# Refining a minibinder against a bacterial phosphatase domain

The target is a phosphotyrosine protein phosphatase I domain-containing protein from an Acidimicrobiia bacterium.

Target sequence: MRVLYLCPHGAAKSVIATALTRDLAERRGVDVVANNAGTEPDATLNPIALNALHTRGLDYADPPRRVEGADIEAADLVVTLGCDVEDLPAVPSTLIDWSDVPDASADVEQLISILEQRIAELVVANTGLRAT

Starting binder: GEEALERRMIRLAAGNNSAAYKPVFAAFSRAYLAKHYPGLPPGSPTEILKKLSKKQRREFYKEILKLQRRVQRKADALAAQQ

Computed backbone of the complex, before any changes:
């Protein structure tokens, strides 16, 4: 199961969501592949996001990148974290809107708490039946 | 047609068959774009999307989100009957 997390800058919210999803999938032994991109990517990763992940023993090193149409077409789920849907370069087959989550710079701990809960629910809903 | 493709999407969503769902959704999107924006050259949904204005893309995505919600609602209802 392929999940694509998108935000405008590709540098904070989507990076955190990707790292948390990969960690959960590894710990639970479920077949989930998570990636992320931005619609208007920054040049570098957000230090607030990187520090919050590092504190949790999670590393993320890939620079922000622009979302491609092929990324969206390959994904089983596309999750938007504040980017405009009309800016996407392809039509996602399944779209989940998480634009209501806080920005990392506003409250990174609340952002992570919300994402952890939603990611757990998303993984269970899309892999729990197949993991058995 | 679009109606038949939507029925296929509902059945495939109810069965959690994402691999089969994706190409049916792409076919629906292509048919929708051809019907509602007929002056554009033929192509993949992605190629046609790039030729739409920002307003047209917003309108298209609004309708696609309505479709996805409708498909999911009917897929859930269908799955509950089993």
């Amino acid at each position: 199961m392929r999940v694509l997390y998108l935000c405008p800058h590709g540098a904070a919210k989507s990076v955190i969501a990707t790292a948390l999803t990969r960690d959960l999938a590894e710990r639970r032994g479920v077949d989930v592949v998570a990636n992320n991109a931005g619609t208007e990517p920054d040049a570098t990763l957000n230090p607030i996001a990187l520090n919050a992940l590092h504190t949790r023993g999670l590393d993320y090193a890939d620079p922000p990148r622009r979302v491609e149409g092929a990324d969206i077409e390959a994904a089983d789920l596309v999750v938007t974290l504040g980017c405009d849907v009309e800016d996407l370069p392809a039509v996602p087959s399944t779209l989940i809107d998480w634009s209501d989550v806080p920005d990392a710079s506003a409250d990174v701990e609340q952002l992570i708490s919300i994402l952890e809960q939603r990611i757990a629910e998303l993984v269970v809903a899309n892999t729990g039946l197949r993991a058995t | 047609g679009e109606e038949a493709l939507e029925r296929r999407m509902i059945r495939l969503a109810a069965g959690n068959n994402s691999a089969a769902y994706k190409p049916v959704f792409a076919a629906f999107s292509r048919a929708y774009l051809a019907k509602h924006y007929p002056g554009l050259p033929p192509g993949s949904p992605t190629e046609i999307l790039k030729k739409l204005s920002k307003k047209q893309r917003r309108e298209f995505y609004k309708e696609i989100l309505k479709l996805q919600r409708r498909v999911q609602r009917k897929a859930d209802a269908l799955a509950a009957q089993q």

The structures and binding effects described here, however plausible, are computed predictions and not measurements.

## Step 1: A19I and Y61T

According to the prediction, the A19I/Y61T variant binds far better than the starting design. On the binder's second helix, Ile19 reaches the target's Met1 and Asp76, where alanine made no lasting contact. On the fourth helix, Thr61 gives up tyrosine's contacts with the target's Val85 and Glu86 and its backbone hydrogen bonds, resting against Val91 instead. The binder shifts, perhaps settling better without the bulky ring. Either replacement could be responsible, and both enter the running best.

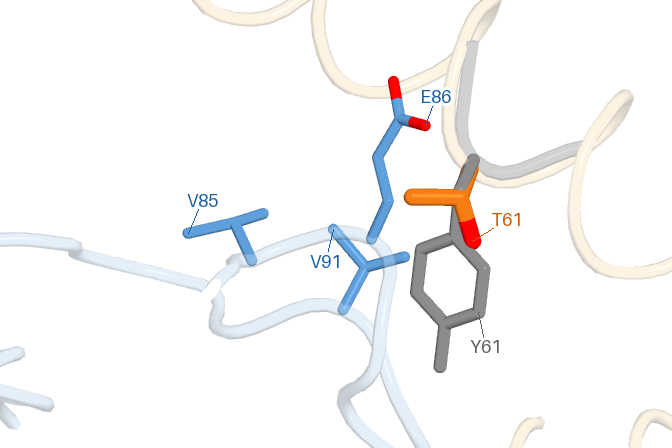
Y61T near target Val85, Glu86 and Val91, with the old binder overlaid on the new pose (old side chain gray, new orange, target residues blue). Here and below, any dashes link polar atoms that lie close in one sampled model; some don't hold up in repeat predictions, and the text doesn't count them.

## Step 2: F25V and Q68M

The F25V/Q68M variant shows much poorer predicted binding and cannot be placed reliably on the target. In the running best, Phe25 covers the target loop formed by Val91, Pro92 and Ser93, while Gln68 hydrogen-bonds to that loop's backbone. Valine has less reach, and methionine lacks glutamine's amide, so either could weaken the hold. Neither is kept.

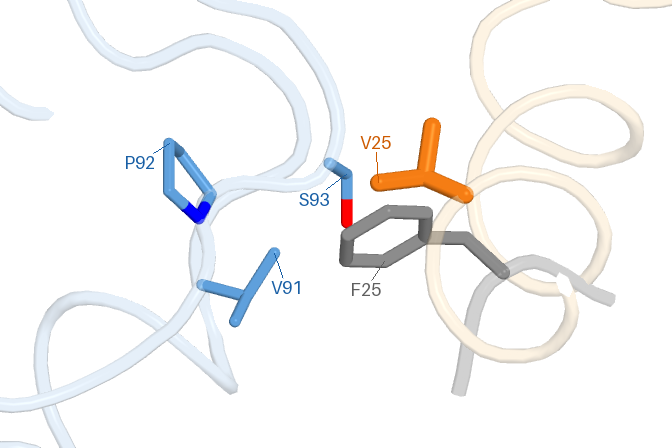
F25V beside target Val91, Pro92 and Ser93.

## Step 3: K22E

One would expect the K22E variant to bind far more weakly than the running best. Lys22, on the second helix, forms a salt bridge with the target's Asp76 and a hydrogen bond to the backbone of Ala74. Glutamate can do neither and probably repels Asp76. No dependable bound arrangement emerges, and lysine stays.

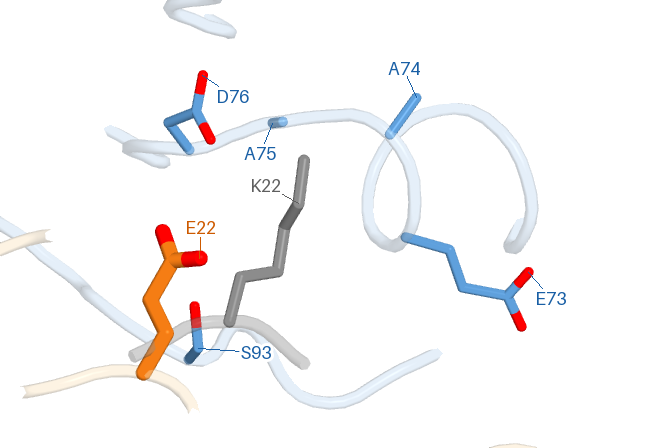
K22E among target Glu73, Ala74, Asp76 and Ser93.

## Step 4: S44N and T61R

Looking at S44N with T61R, the predicted verdict is strongly unfavorable, with no trustworthy model of the complex. The binder's loop residue Ser44 only grazes the target's Glu73, whereas Thr61 sits against Val91. A long, charged arginine may suit that nonpolar contact poorly, although asparagine could share the blame. Both are dropped.

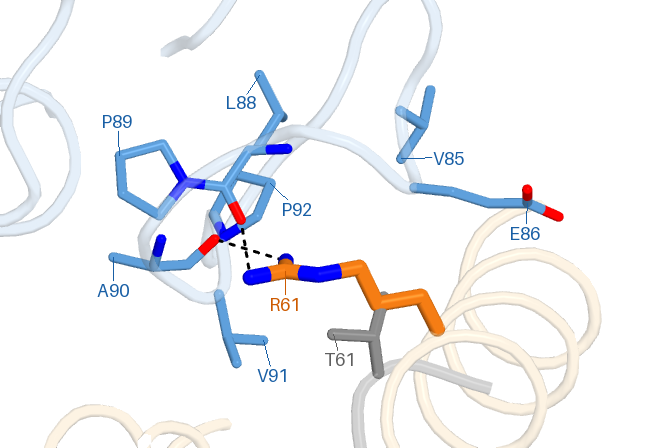
T61R near target Val85, Glu86 and Val91.

## Step 5: I64A and L65V

With I64A and L65V in place, the binder is predicted to fall far short of the running best. Both replacements shorten nonpolar side chains on the fourth helix. Ala64 still meets the target's Val91, as isoleucine did, but Val65 nearly loses leucine's contact with Val85. Less buried hydrophobic surface is a likely explanation, and the larger residues stay.

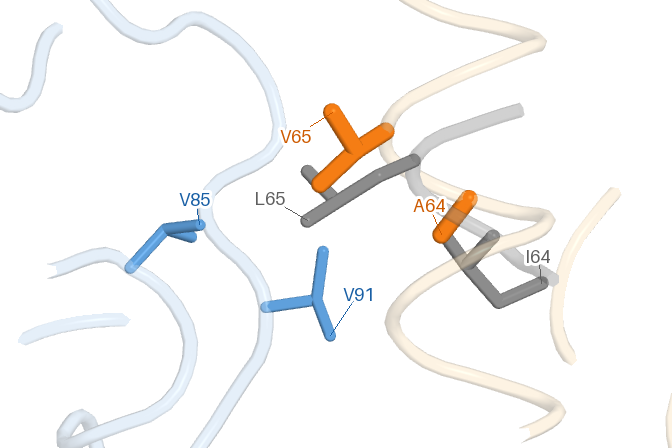
I64A and L65V facing target Val85 and Val91.

## Step 6: S18P

Taken alone, the S18P variant may well bind more tightly than the running best, as the prediction plainly favors it. Ser18 merely skims several target residues, while Pro18 lies against Leu77 and Thr94 on the target's strands. Proline offers a compact nonpolar ring and, at the beginning of the second helix, may also steady the backbone. It joins the running best.

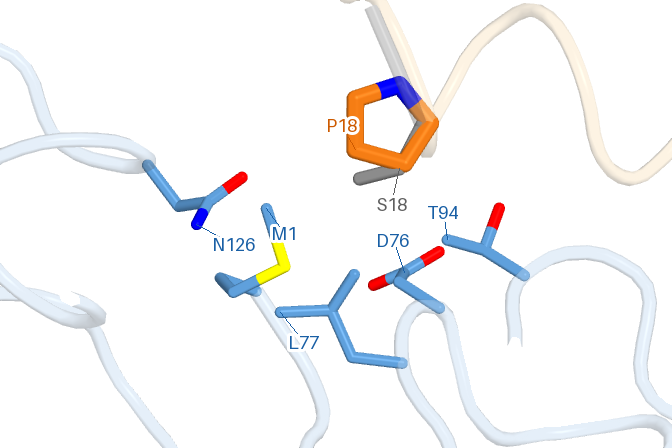
S18P near target Met1, Asp76, Leu77, Thr94 and Asn126.

## Step 7: P18S and S44Y

According to the prediction, the P18S/S44Y variant binds worse than the running best. The restored Ser18 touches the target's Thr94 but loses Leu77. Tyr44, despite its size, only brushes Glu73, as serine did. Given step 6, removing proline is the likelier cause, and neither replacement is retained.

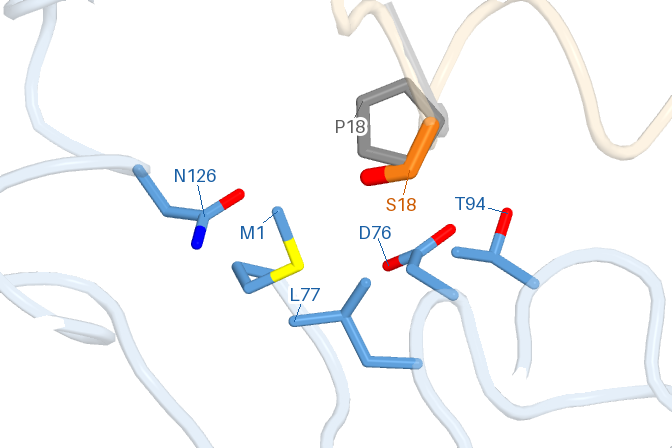
P18S beside target Leu77 and Thr94.

## Step 8: S44T

The S44T variant shows essentially unchanged predicted binding. Threonine keeps serine's hydroxyl and adds a methyl group, but remains at the fringe of the target's Glu73. The extra carbon seems to find nothing useful to cover, so Ser44 stays.

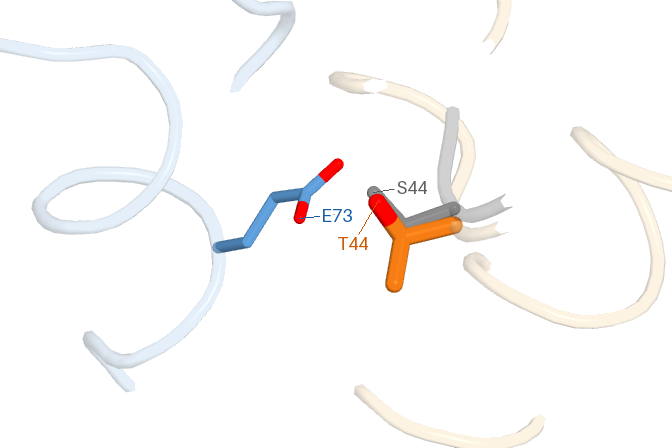
S44T next to target Glu73.

## Step 9: Y21D and S44R

One would expect the Y21D/S44R variant to bind far more weakly than the running best, and its position on the target is uncertain. Aspartate removes the second-helix ring that leans on the target's Ser93 and brings negative charge toward an acidic surface. Arg44 might in principle pair with Glu73, but nothing here shows that it does. Their effects cannot be separated, and both are discarded.

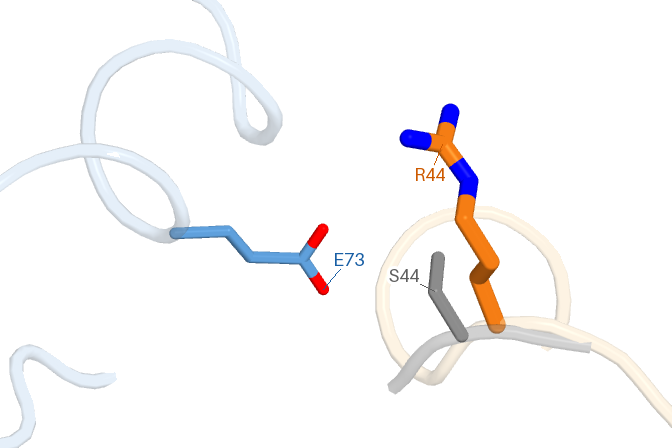
S44R near target Glu73, with the variant overlaid on the earlier pose.

## Step 10: F25W

Looking at F25W, the predicted verdict is unfavorable. Tryptophan covers the same target residues as phenylalanine: Val91, Pro92 and Ser93. Nearby, the binder's Lys22 loses its packing against Ala74 and gains a hydrogen bond to the backbone of Glu73. The larger ring may disturb its neighbor without reaching any new partner. Phe25 stays.

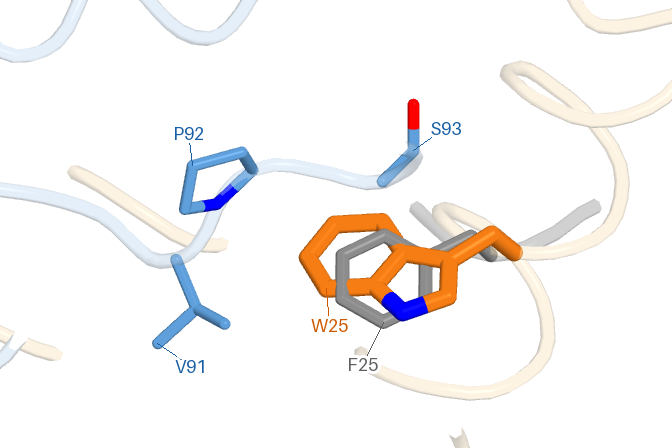
F25W against target Val91, Pro92 and Ser93.

## Step 11: T61Y and A79L

With T61Y and A79L in place, the binder is predicted to underperform the running best by a wide margin. Tyr61 keeps threonine's contact with the target's Val91, adds Val85 and Glu86, and hydrogen-bonds to the backbone of Leu88. Position 79 stays clear of the target with either residue. Elsewhere, the binder's Lys22 and Thr46 lose packing against Ala74 and Glu73, respectively. Tyrosine may spoil the wider fit despite its local gains, though it is not tested alone. Neither replacement is kept.

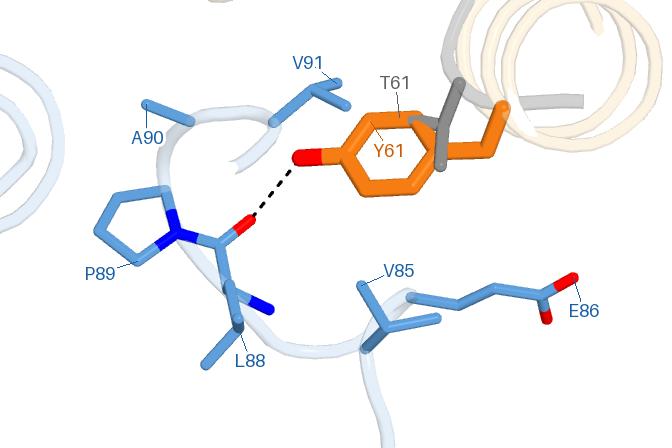
T61Y near target Val85, Glu86, Leu88 and Val91.

## Step 12: Y21M and F25L

Taken as a pair, Y21M and F25L are predicted to leave the binder holding far less tightly than the running best. Met21 only skims the target's Ser93 and Thr94, where tyrosine rested on Ser93. Leu25 keeps Ser93 but loses Val91 and Pro92. Removing both rings probably leaves this loop poorly covered, and new contacts elsewhere, including with Glu86, do not compensate. The pair is dropped.

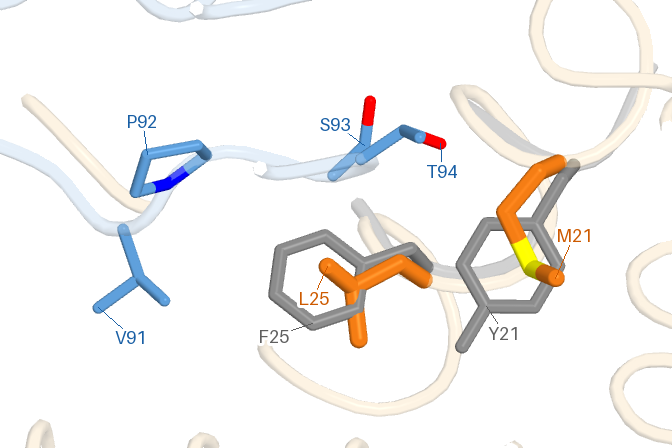
F25L and Y21M beside target Val91, Pro92, Ser93 and Thr94.

## Step 13: Y21T, K22R and F25L

According to the prediction, the Y21T/K22R/F25L variant binds far worse than the running best, with no reliable placement. Arginine preserves the positive charge facing the target's Asp76, but the two rings over the Val91–Ser93 loop are again gone. The resemblance to step 12 points toward their loss, without clearing Arg22. None is carried forward.

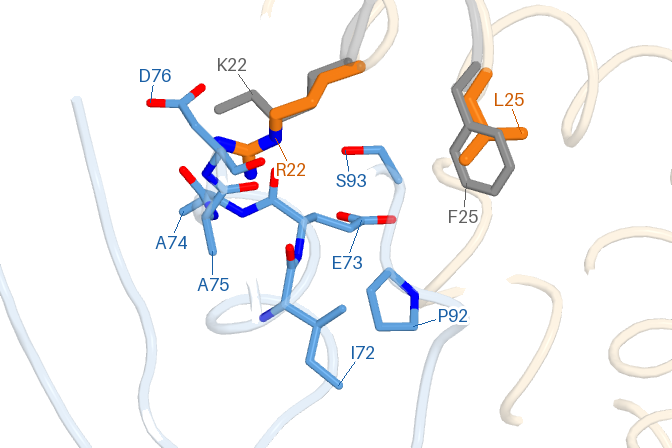
K22R and F25L near target Asp76, Pro92 and Ser93, with the variant overlaid on the earlier pose.

## Step 14: K22R and T46S

The K22R/T46S variant shows better predicted binding. Arg22 keeps the salt bridge to the target's Asp76, while its backbone hydrogen bond moves from Ala74 to Glu73. Ser46, on the third helix, retains threonine's hydrogen bonds to Glu73 but loses the one to Gly69, and the binder's Pro45 now meets Glu73. Arginine's broad charged group or serine's smaller size could improve the fit. Both join the running best, making arginine an unlikely culprit in step 13.

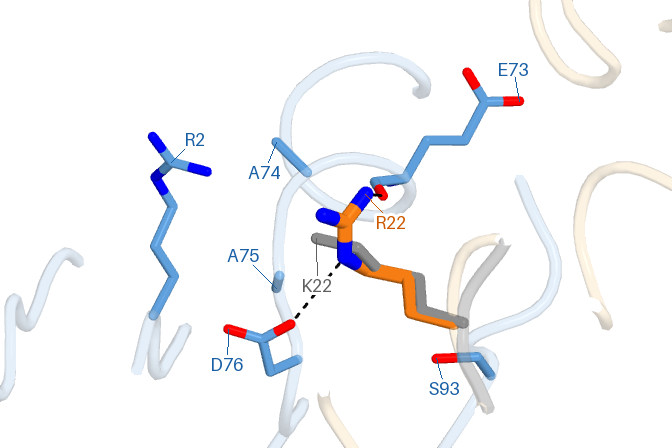
K22R among target Glu73, Ala74, Asp76 and Ser93.

## Step 15: Y21F, S44T and K74E

One would expect the Y21F/S44T/K74E variant to bind about as tightly as the running best. Phe21 rests on the target's Ser93 as tyrosine did, suggesting that the hydroxyl is dispensable. Thr44 preserves the hydrogen bond that Ser44 now makes to Glu73, and binder position 74 is out of contact with either charge. The running best is unchanged.

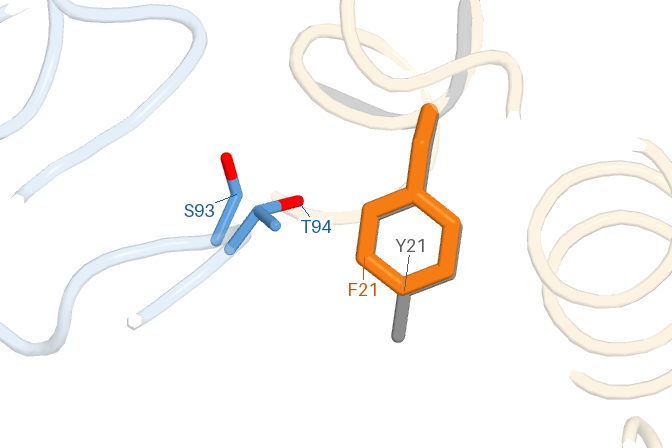
Y21F beside target Ser93 and Thr94.

## Step 16: P18N, S44H and K62N

Looking at P18N, S44H and K62N together, the predicted verdict is strongly unfavorable. Asn18 still touches the target's Leu77 and hydrogen-bonds to Thr94 and Asn126. His44 loses serine's hydrogen bond to Glu73, and Asn62 just brushes Glu86, where lysine had no steady partner. New hydrogen bonds must repay the cost of shedding water, and these may not make up for proline's fit. The cause remains unresolved, and all three are dropped.

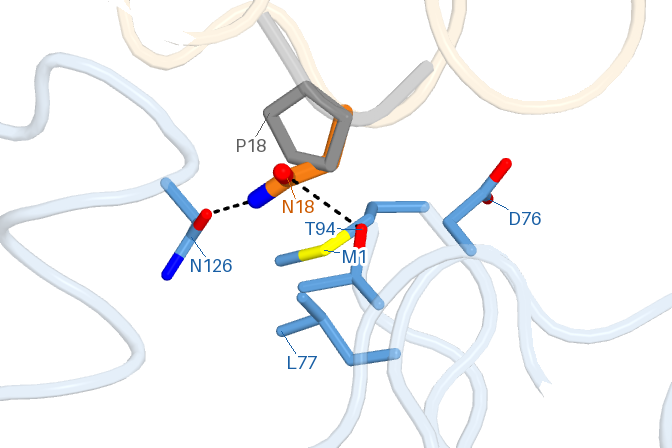
P18N near target Leu77, Thr94 and Asn126.

## Step 17: A26R

With A26R in place, the binder roughly matches the running best in predicted binding. Ala26, on the second helix, has no lasting target contact, and arginine only grazes Glu73. An exposed charge that forms no salt bridge probably contributes little. Alanine stays.

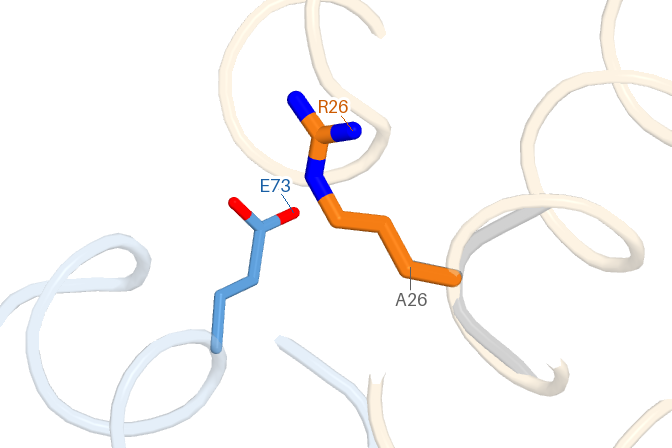
A26R near target Glu73.

## Step 18: R22F, R58K and I64M

Taken together, R22F, R58K and I64M are expected to bind far less tightly than the running best, and they yield no dependable complex. Phenylalanine cannot reproduce Arg22's salt bridge to the target's Asp76 or its backbone hydrogen bond. Arg58 has no steady partner in the running best, while Ile64 rests on Val91. Step 3 makes the lost charge at position 22 the leading suspect. None is kept.

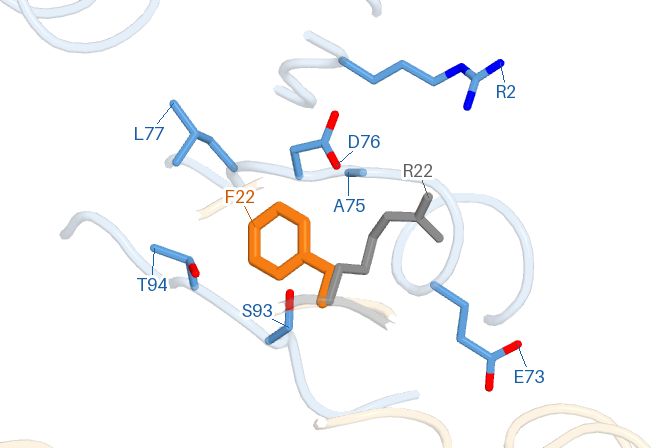
R22F near target Glu73, Asp76 and Ser93, with the variant overlaid on the earlier pose.

## Step 19: Y21M, L49M and F60H

According to the prediction, the Y21M/L49M/F60H variant binds better than the running best. On the third helix, Met49 lies against the target's Ala90 and Val91, where leucine only skimmed Pro89 and Ala90. Met21 and His60 make lighter contact with Ser93 and Val91, respectively, than the rings they replace. The binder's Arg58 gains salt bridges to Asp84 and Asp87, while Arg22 loses its backbone hydrogen bond. Methionine's flexible reach at position 49 and the new charge pairs may outweigh the losses, though no replacement is isolated. All three are kept. Accepting Met21 here also makes Leu25 the likelier problem in step 12.

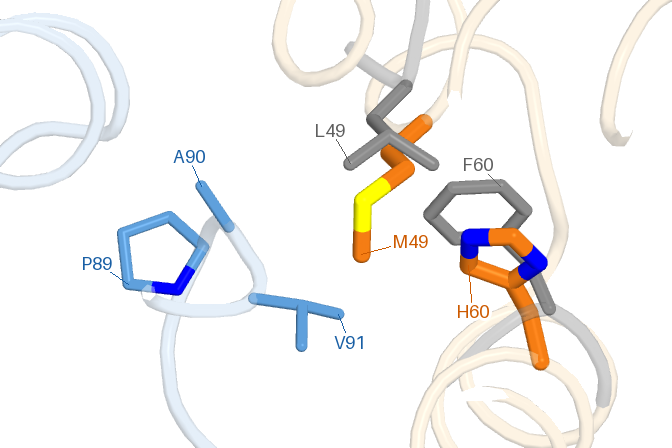
L49M and F60H beside target Pro89, Ala90 and Val91.

## What this target wants from a binder

The best design overall carries S18P, A19I, Y21M, K22R, T46S, L49M, F60H and Y61T. It is predicted to bind far better than the starting design, with a confidently modelled interface.

Final binder: GEEALERRMIRLAAGNNPIAMRPVFAAFSRAYLAKHYPGLPPGSPSEIMKKLSKKQRREHTKEILKLQRRVQRKADALAAQQ

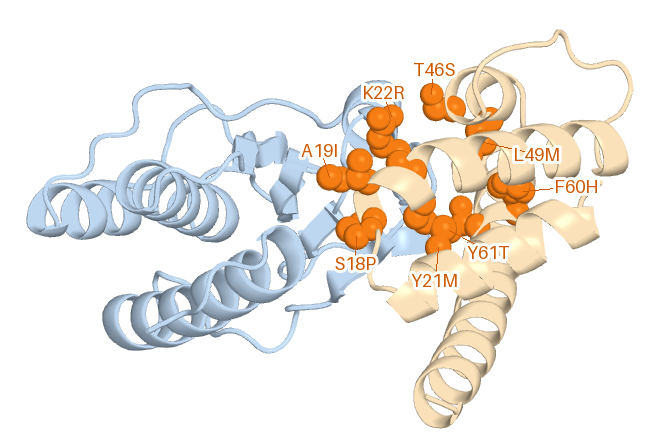
The final complex, with the target pale blue, the binder pale orange and side chains that differ from the start as orange spheres.

The predictions favor close, largely nonpolar coverage of the target's Ala90–Ser93 loop. The binder's Phe25 suits its center, with Met49, Thr61 and Ile64 also gathered around Val91. Leu65 covers the nearby Val85, and Gln68 supplies hydrogen bonds to the loop's backbone. At the target's strands, the favored designs have compact proline at position 18 and isoleucine at 19.

The target's acidic residues are best met by positive or hydrogen-bonding side chains. Position 22 favors lysine or arginine opposite Asp76, and a small hydroxyl residue at 46 engages Glu73. In the final model, Arg58 pairs with Asp84, Glu86 and Asp87. Position 21 appears to accept tyrosine, phenylalanine or methionine, and position 44 serine or threonine.

The clearest things to avoid are negative charge at position 22 and tryptophan at 25. Combined replacements also argue, less directly, against shrinking Phe25, placing a large residue at 61, or shortening 64 and 65 together. Additional contacts do not guarantee better predicted binding, so judge each replacement by how the whole interface fits afterward.